Side-chain substitutions in a minibinder against a GNAT family acetyltransferase

The starting design is a helical minibinder of 90 residues, set against a GNAT family N-acetyltransferase from a Clostridiaceae bacterium. Nothing here is measured: the structures and outcomes all come from computational prediction.

Target sequence: MADKSGKLDQLNFRIIDTDSDDYGQTLLIRHEILRRPLGKSIAEDDLSRENEDCILGAFYGEQLIAMATLKDSSEKDALLRYVVVDETWRRSGIGTAIILRLEEEARRRNKKSIRLMARITVVPFYENLGYSKIGEPFIPDNHSVVHVWMARDL

Starting binder sequence: MKTRAERRKINLELLRLFIEAPESEERRERFAALVRKHPDNVEWLRRVVSASSFPPDDPIERLVADAVRDLPTVEDIARVLEEGGDARDR

Folding the sequences together gives this model.
């Protein structure tokens, strides 16, 4: 499509500081995509230490359309969280671009693996990126959707 | 005058209450109270919401207008004082 895939060159990928105006947009997109469908609010999440995380956003003009966070989980492992892509931009390669950029950041931090908790419905997406499931599916605390841990060696 | 850190705290609280305002009258009133206390921070909230691709359940301008609906303007106050004086002069 001359659509969203042809528009990837127009995207600005940048790190979002929790002190910035852009951080507000990360709360709205996470709320609307990840929390509202479950009858929950992003305001219920504990985000008090996000200033310690790498928050990457993809912007079309001033509009945030995709994001994810990378958190140091341990000396060797990083945790990928809050992977979200605006519905109208899905299947355009943006999710892949966000994850690949955060994998490079994890490598720069000398991490040996990156882990995430995937909703069961998006496992094939991560498998196509080289992630493997770890253990059995489960329902995390305060969630109603089945998840599974996944990891990739860096 | 607010410091940068104080402005950030107020901005994030405004956004949190904006997100929660559709859920109950109590939460809507808490949003309104913060808007009344910090009208200068509302412009930040407008920028964040207007950049978003998600239409909110309650438009920001309706929630802000509701918060300040009955506050008098300077002109309203001056007009009331003049009308009160005129009423005593009749």
């Amino acid at each position: 499509m001359a659509d969203k895939s042809g528009k990837l060159d127009q995207l600005n990928f940048r790190i979002i500081d929790t002190d910035s105006d852009d951080y507000g947009q990360t709360l709205l997109i996470r709320h609307e995509i990840l929390r509202r469908p479950l009858g929950k609010s992003i305001a219920e999440d504990d985000l008090s230490r996000e200033n310690e995380d790498c928050i990457l956003g993809a912007f079309y003009g001033e509009q945030l359309i995709a994001m994810a966070t990378l958190k140091d989980s341990s000396e060797k492992d990083a945790l990928l969280r809050y992977v979200v892509v605006d519905e109208t931009w899905r299947r355009s390669g943006i999710g892949t671009a966000i994850i690949l950029r955060l994998e490079e950041e994890a490598r720069r931090r000398n991490k040996k693996s990156i882990r995430l908790m995937a909703r069961i419905t998006v496992v094939p997406f991560y498998e196509n990126l080289g992630y493997s499931k770890i253990g059995e599916p489960f329902i995390p605390d305060n969630h109603s959707v089945v998840h599974v841990w996944m990891a990739r060696d860096l | 005058m607010k410091t940068r850190a104080e402005r950030r705290k107020i901005n994030l609280e405004l956004l949190r209450l904006f997100i929660e305002a559709p859920e109950s009258e109590e939460r809507r009133e808490r949003f309104a109270a913060l808007v009344r206390k910090h009208p200068d921070n509302v412009e930040w909230l407008r920028r964040v919401v207007s950049a978003s691709s998600f239409p909110p359940d309650d438009p920001i301008e309706r929630l802000v207008a509701d918060a300040v609906r009955d506050l008098p303007t300077v002109e309203d106050i001056a007009r009331v004082l003049e009308e009160g004086g005129d009423a005593r002069d009749r």

The binder's first and third helices lie along the target helix that carries G24, L27 and L28. Binder residues L15, I19 and V48 cover its largely nonpolar face, while F54, in a loop, rests against target I29, E32 and I33. Around this center, binder R8, R47 and D57 form salt bridges with target D19, D21 and R36, respectively. Each candidate is made from the running best, initially this design.

The first candidate, I19V/R47L, is predicted to underperform the running best, and the model cannot place it reliably. In the parent, binder I19 touches target L28 and H31, and R47 pairs with target D21. Valine shortens a nonpolar contact and leucine removes a charge, so either could be responsible.

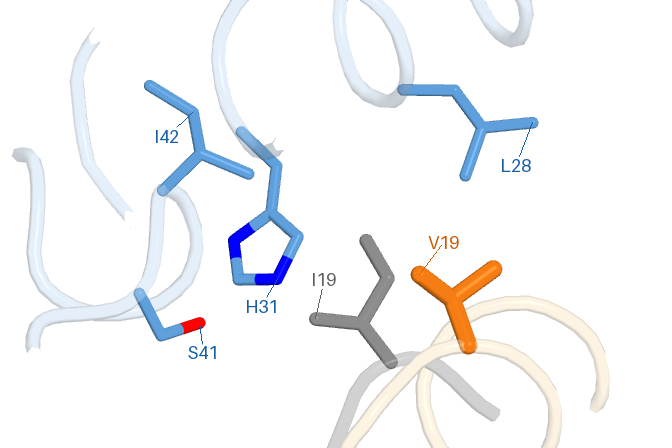
I19V overlaid on the earlier pose near target L28 and H31, with the old side chain gray, the new one orange and target residues blue. Only one of the repeated predictions is pictured each time, with dashes for its possible hydrogen bonds; some don't hold up in repeat predictions, and the text doesn't count them.

Introducing R4Y into the first helix decreases predicted affinity and leaves the pose uncertain. Binder R4 only grazes target D19, so direct contact explains little. Positive charge may nevertheless be useful near this acidic loop.

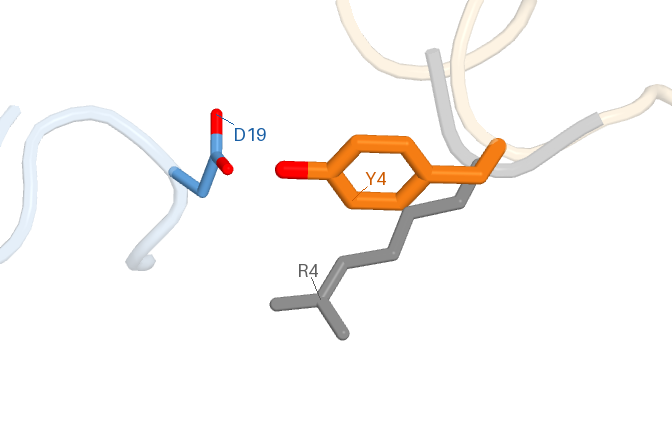
R4Y overlaid on the earlier pose beside target D19.

If W44R is applied to the third helix, predicted binding stays flat. The tryptophan hydrogen-bonds to target D21 and lies against D21 and G24. Arginine gives up G24 but forms a salt bridge with D21 and hydrogen bonds to the target backbone at D19 and S20, apparently an even exchange.

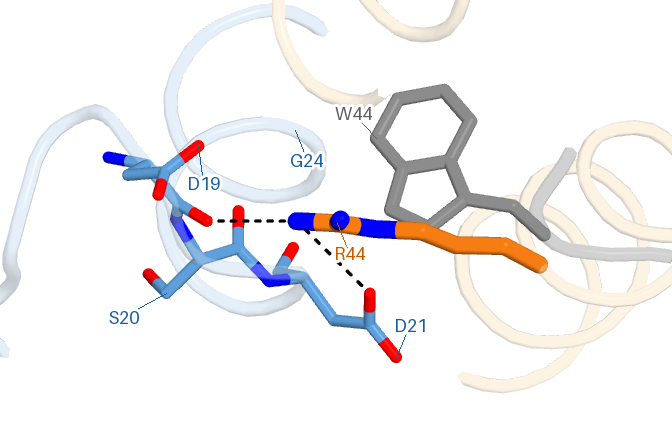
W44R with target D19, S20, D21 and G24.

The L12I/L15N variant is expected to bind the target worse, and no dependable pose emerges. Binder L12 originally meets target Y23, and L15 covers G24, L27 and L28. A polar amide suits that nonpolar patch poorly, making asparagine a plausible cause, although the reshaping at position 12 may contribute.

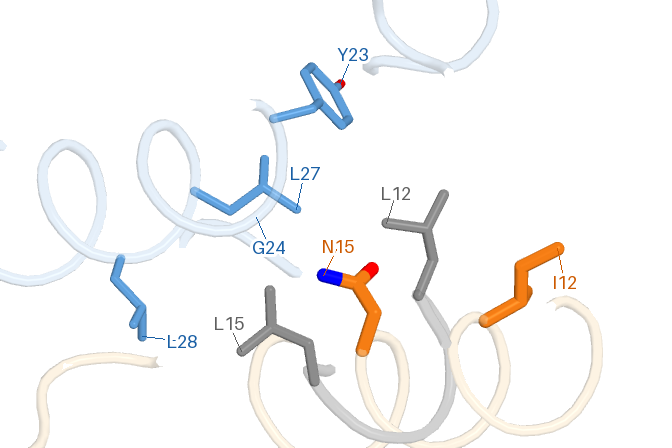
L12I/L15N overlaid on the earlier pose near target Y23, G24, L27 and L28.

In the model, S53D/P72D looks like neither a better nor a worse binder than the running best. The loop serine touches target Q63 and hydrogen-bonds to D86, whereas aspartate merely brushes Q63. Binder position 72 makes no lasting contact in either form. Elsewhere, binder E61 gains a salt bridge to target R36 as binder R8 and W44 lose hydrogen bonds, changes that may offset each other.

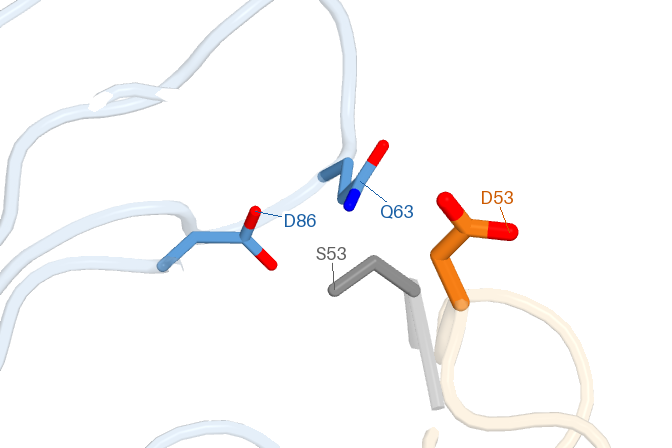
S53D beside target Q63 and D86.

E23W is predicted to match the running best. The glutamate, on the first helix, scarcely reaches target S41, and tryptophan finds no stable partner. Despite small shifts elsewhere, extra bulk at this edge seems to offer nothing.

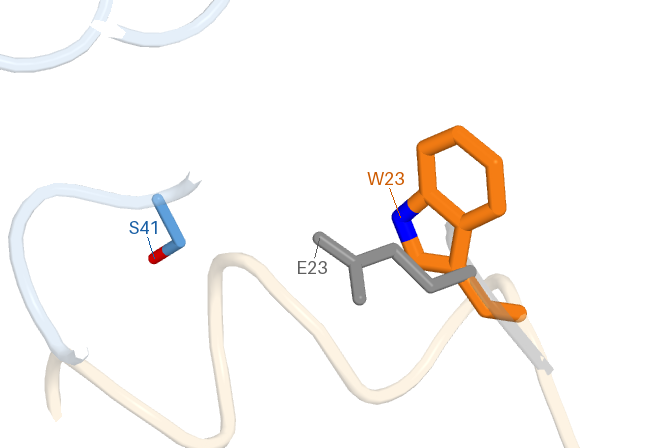
E23W near target S41.

Introducing I19F/S53A lowers computed affinity, and the pose becomes unreliable. Phenylalanine puts a rigid ring where isoleucine fits against target L28 and H31, while alanine removes the hydroxyl that bonds to target D86. Crowding at position 19 is possible, but this pair cannot separate the effects.

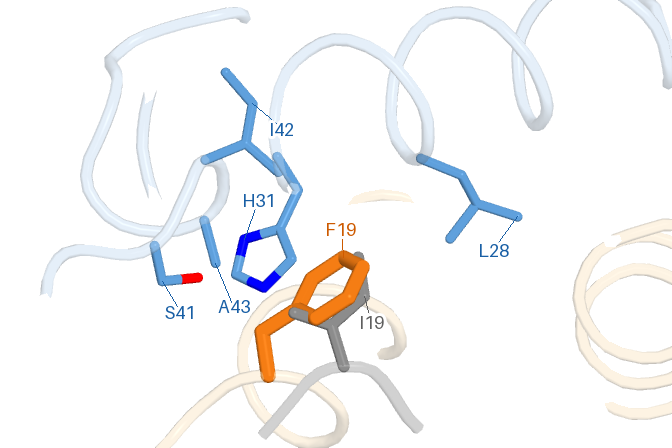
I19F among target L28, H31, S41, I42 and A43.

With R4K, predicted binding holds level. Lysine forms a salt bridge with target D19, which arginine only grazes. Alongside the tyrosine result, this suggests that either flexible, positive side chain serves here.

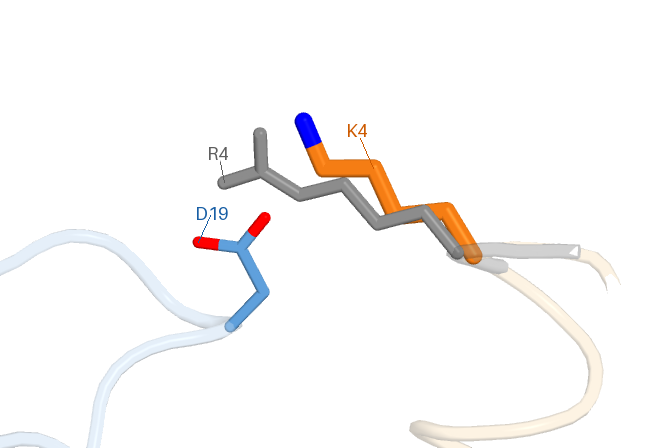
R4K beside target D19, with the old binder overlaid on the new pose.

The L15F/S52N variant is modelled to bind worse and cannot be positioned with confidence. Binder L15 sits over target G24, L27 and L28, and the loop residue S52 lightly touches target Q25, L28 and Q63. Both replacements add bulk, which either site may be unable to accommodate.

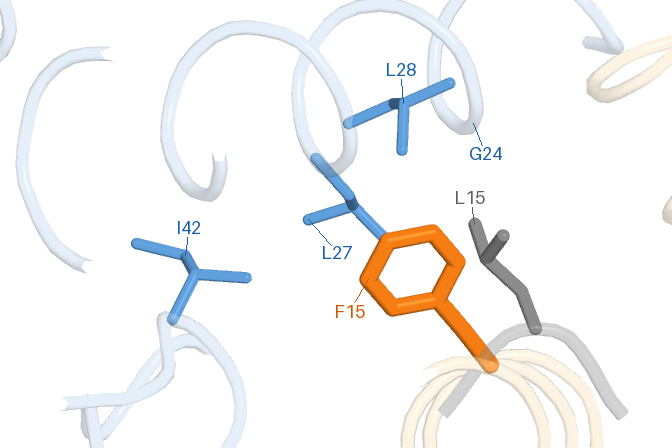
L15F near target G24, L27, L28 and I42.

A51G, on the third helix, looks about as good as the running best in the prediction. Alanine rests against target Q25, while glycine makes only glancing contact with Q25, Q63 and L64. The methyl group appears dispensable.

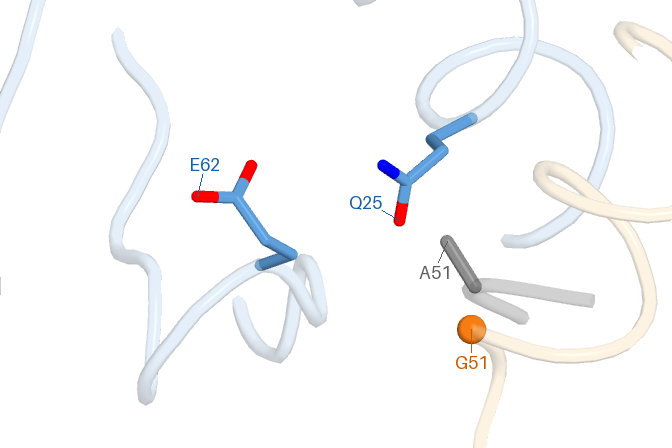
A51G beside target Q25 and E62.

I19K/S52G is predicted to fall below the running best, with no trustworthy pose. Lysine brings charge to the contact with target L28 and H31, and glycine loosens the binder's loop. Every replacement of I19 so far accompanies a loss, which suggests that isoleucine matters, although each comes with a second substitution.

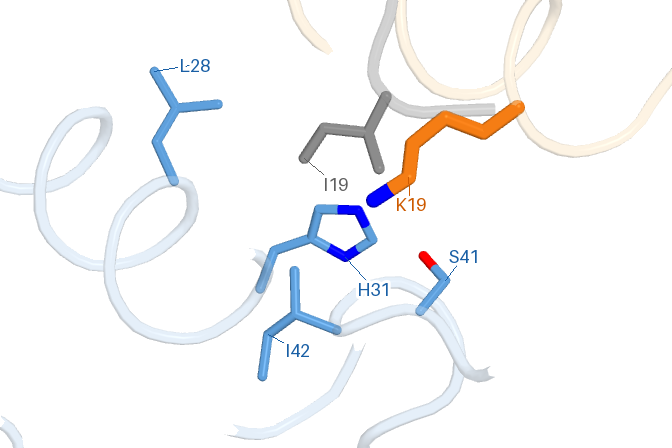
I19K/S52G overlaid on the earlier pose, showing position 19 near target L28, H31, S41 and I42.

Introducing R16K into the first helix increases predicted affinity. Arginine and lysine both lie against target A43 and carry the same charge, so the contacts do not explain the gain. This candidate becomes the running best.

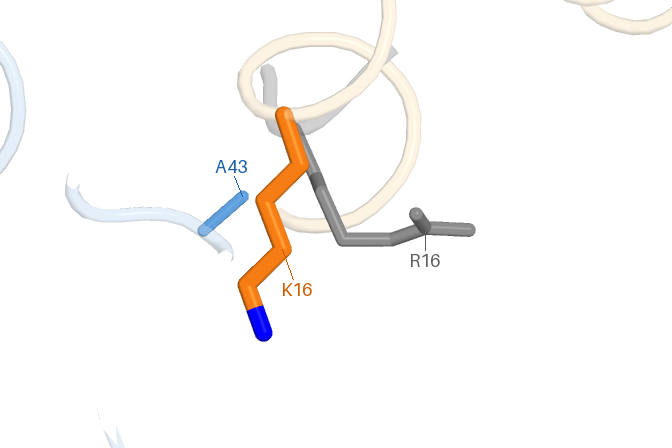
R16K beside target A43.

If E20L/S53A is applied, predicted binding goes up, and both substitutions are carried forward. In the running best, binder E20 only skims target S41 and A43. Leucine settles against A43, plausibly a better partner for its methyl group. Alanine gives up the serine's hydrogen bonds to target Q63 and D86, binder R8 gains one to target T18, and binder V48 loses contact with target L28. Neither substitution can take sole credit, but the tolerance of S53A here points toward I19F as the cause of that earlier loss.

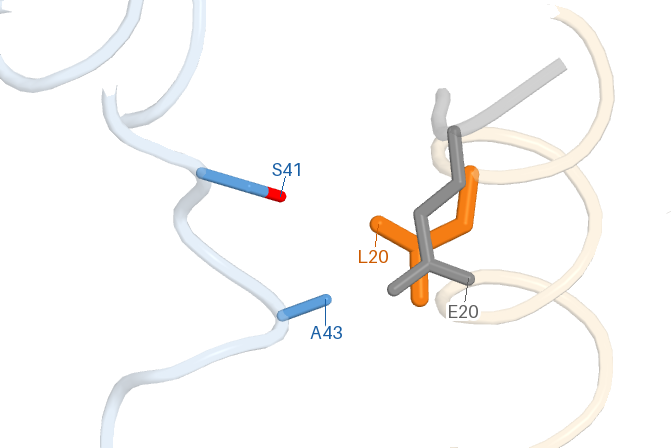
E20L with target S41 and A43.

The A51D/A53H variant is expected to bind far worse, and its placement is uncertain. Between them, the two alanines lightly touch target Q25, E62, Q63 and D86. Aspartate may be repelled by E62, and histidine may crowd the loop. Light contact evidently need not mean that any side chain will do.

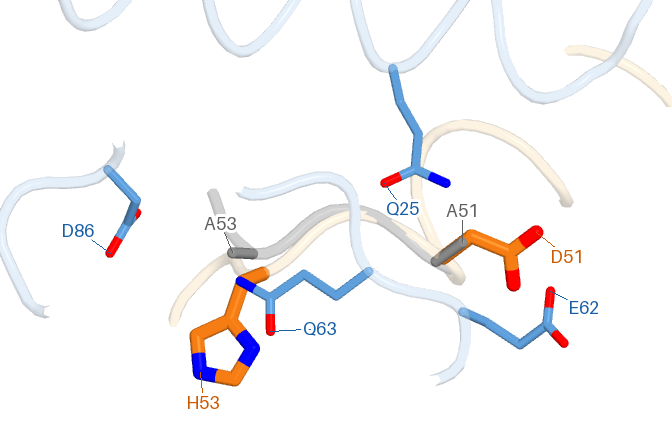
A51D/A53H near target Q25, E62, Q63 and D86.

L15I looks like a better binder in the model and becomes the running best. Leucine at this stage touches target G24 and L27, and isoleucine also reaches L28. Binder R8 regains its salt bridge with target D19. Moving the branch point probably improves the fit while preserving nonpolar character.

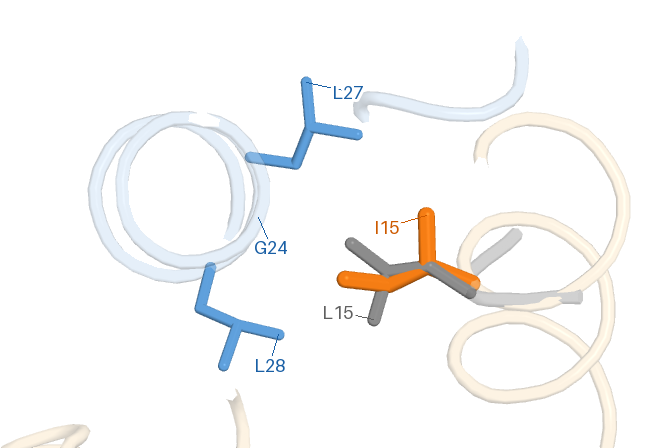
L15I against target G24, L27 and L28.

L20Y is predicted to fall far short of the running best. Leucine contacts target A43, and tyrosine extends to S41 and E44 as well. Binder A53 and F54 also gain contacts, but R8 loses its salt bridge with target D19. The ring may shift the binder unfavorably, although the contacts do not account for so large a loss.

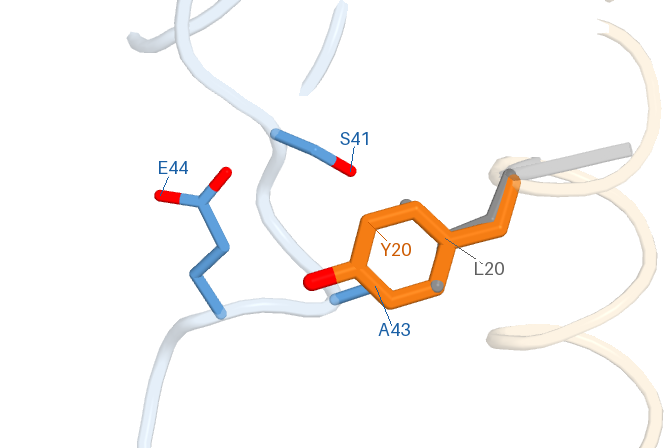
L20Y with target S41, A43 and E44.

Introducing I15M/W44R raises computed affinity, and both substitutions are kept. Methionine covers target G24, L27 and L28, as isoleucine does. Arginine trades tryptophan's contact with G24 for contact with S20 and salt bridges to target D19 and D21. Binder L12, F18 and A53 gain contacts with target L47, L28 and Q63, respectively, while binder R8 and D57 lose their salt bridges. W44R alone is neutral in the starting design, so the gain may reflect methionine's flexibility, the combination or the changed background.

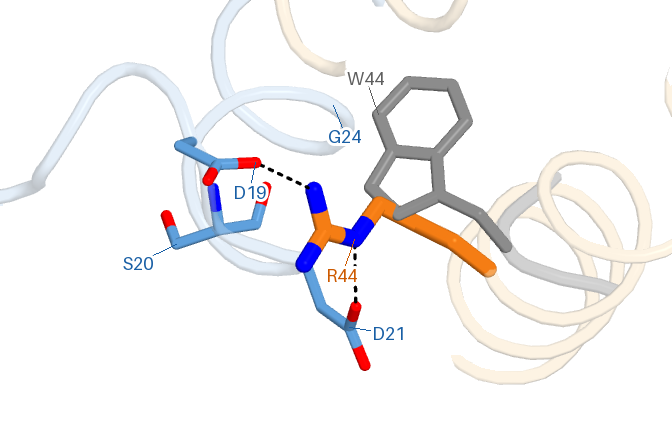
W44R with target D19, S20, D21 and G24.

This candidate is the overall best. It differs from the start by L15M/R16K/E20L/W44R/S53A, has a confidently modelled interface and is predicted to bind far better.

Final binder sequence: MKTRAERRKINLELMKLFILAPESEERRERFAALVRKHPDNVERLRRVVSASAFPPDDPIERLVADAVRDLPTVEDIARVLEEGGDARDR

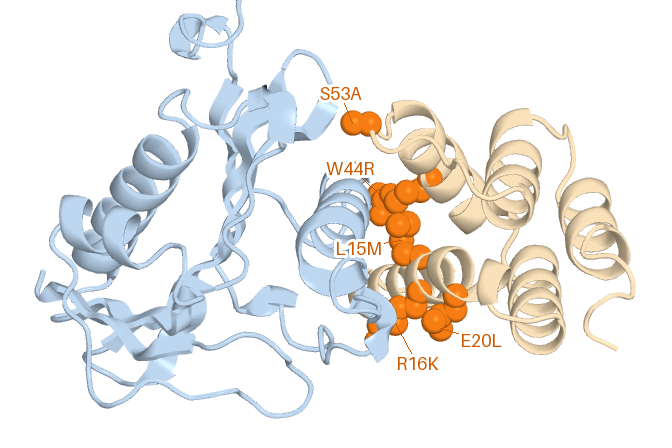
The final complex, with the target pale blue, the binder pale orange and side chains that differ from the start shown as orange spheres.

For this target, the predictions favor a close nonpolar fit over G24, L27 and L28. On the binder, that means methionine or isoleucine at position 15 and isoleucine at 19, supported by F18 and V48, with F54 extending the contact to target I29, E32 and I33. Binder K16 and L20 suit the region around target A43. Positive side chains at binder positions 4, 7, 44 and 47 complement the acidic stretch of target D17, D19 and D21, while binder E61 pairs with target R36. Alanine is sufficient at binder positions 51 and 53.

The predictions disfavor tyrosine at binder positions 4 and 20. Less certainly, because the substitutions come in pairs, they also disfavor asparagine or phenylalanine at 15, replacing I19 or S52, removing the charge at 47, and combining aspartate at 51 with histidine at 53.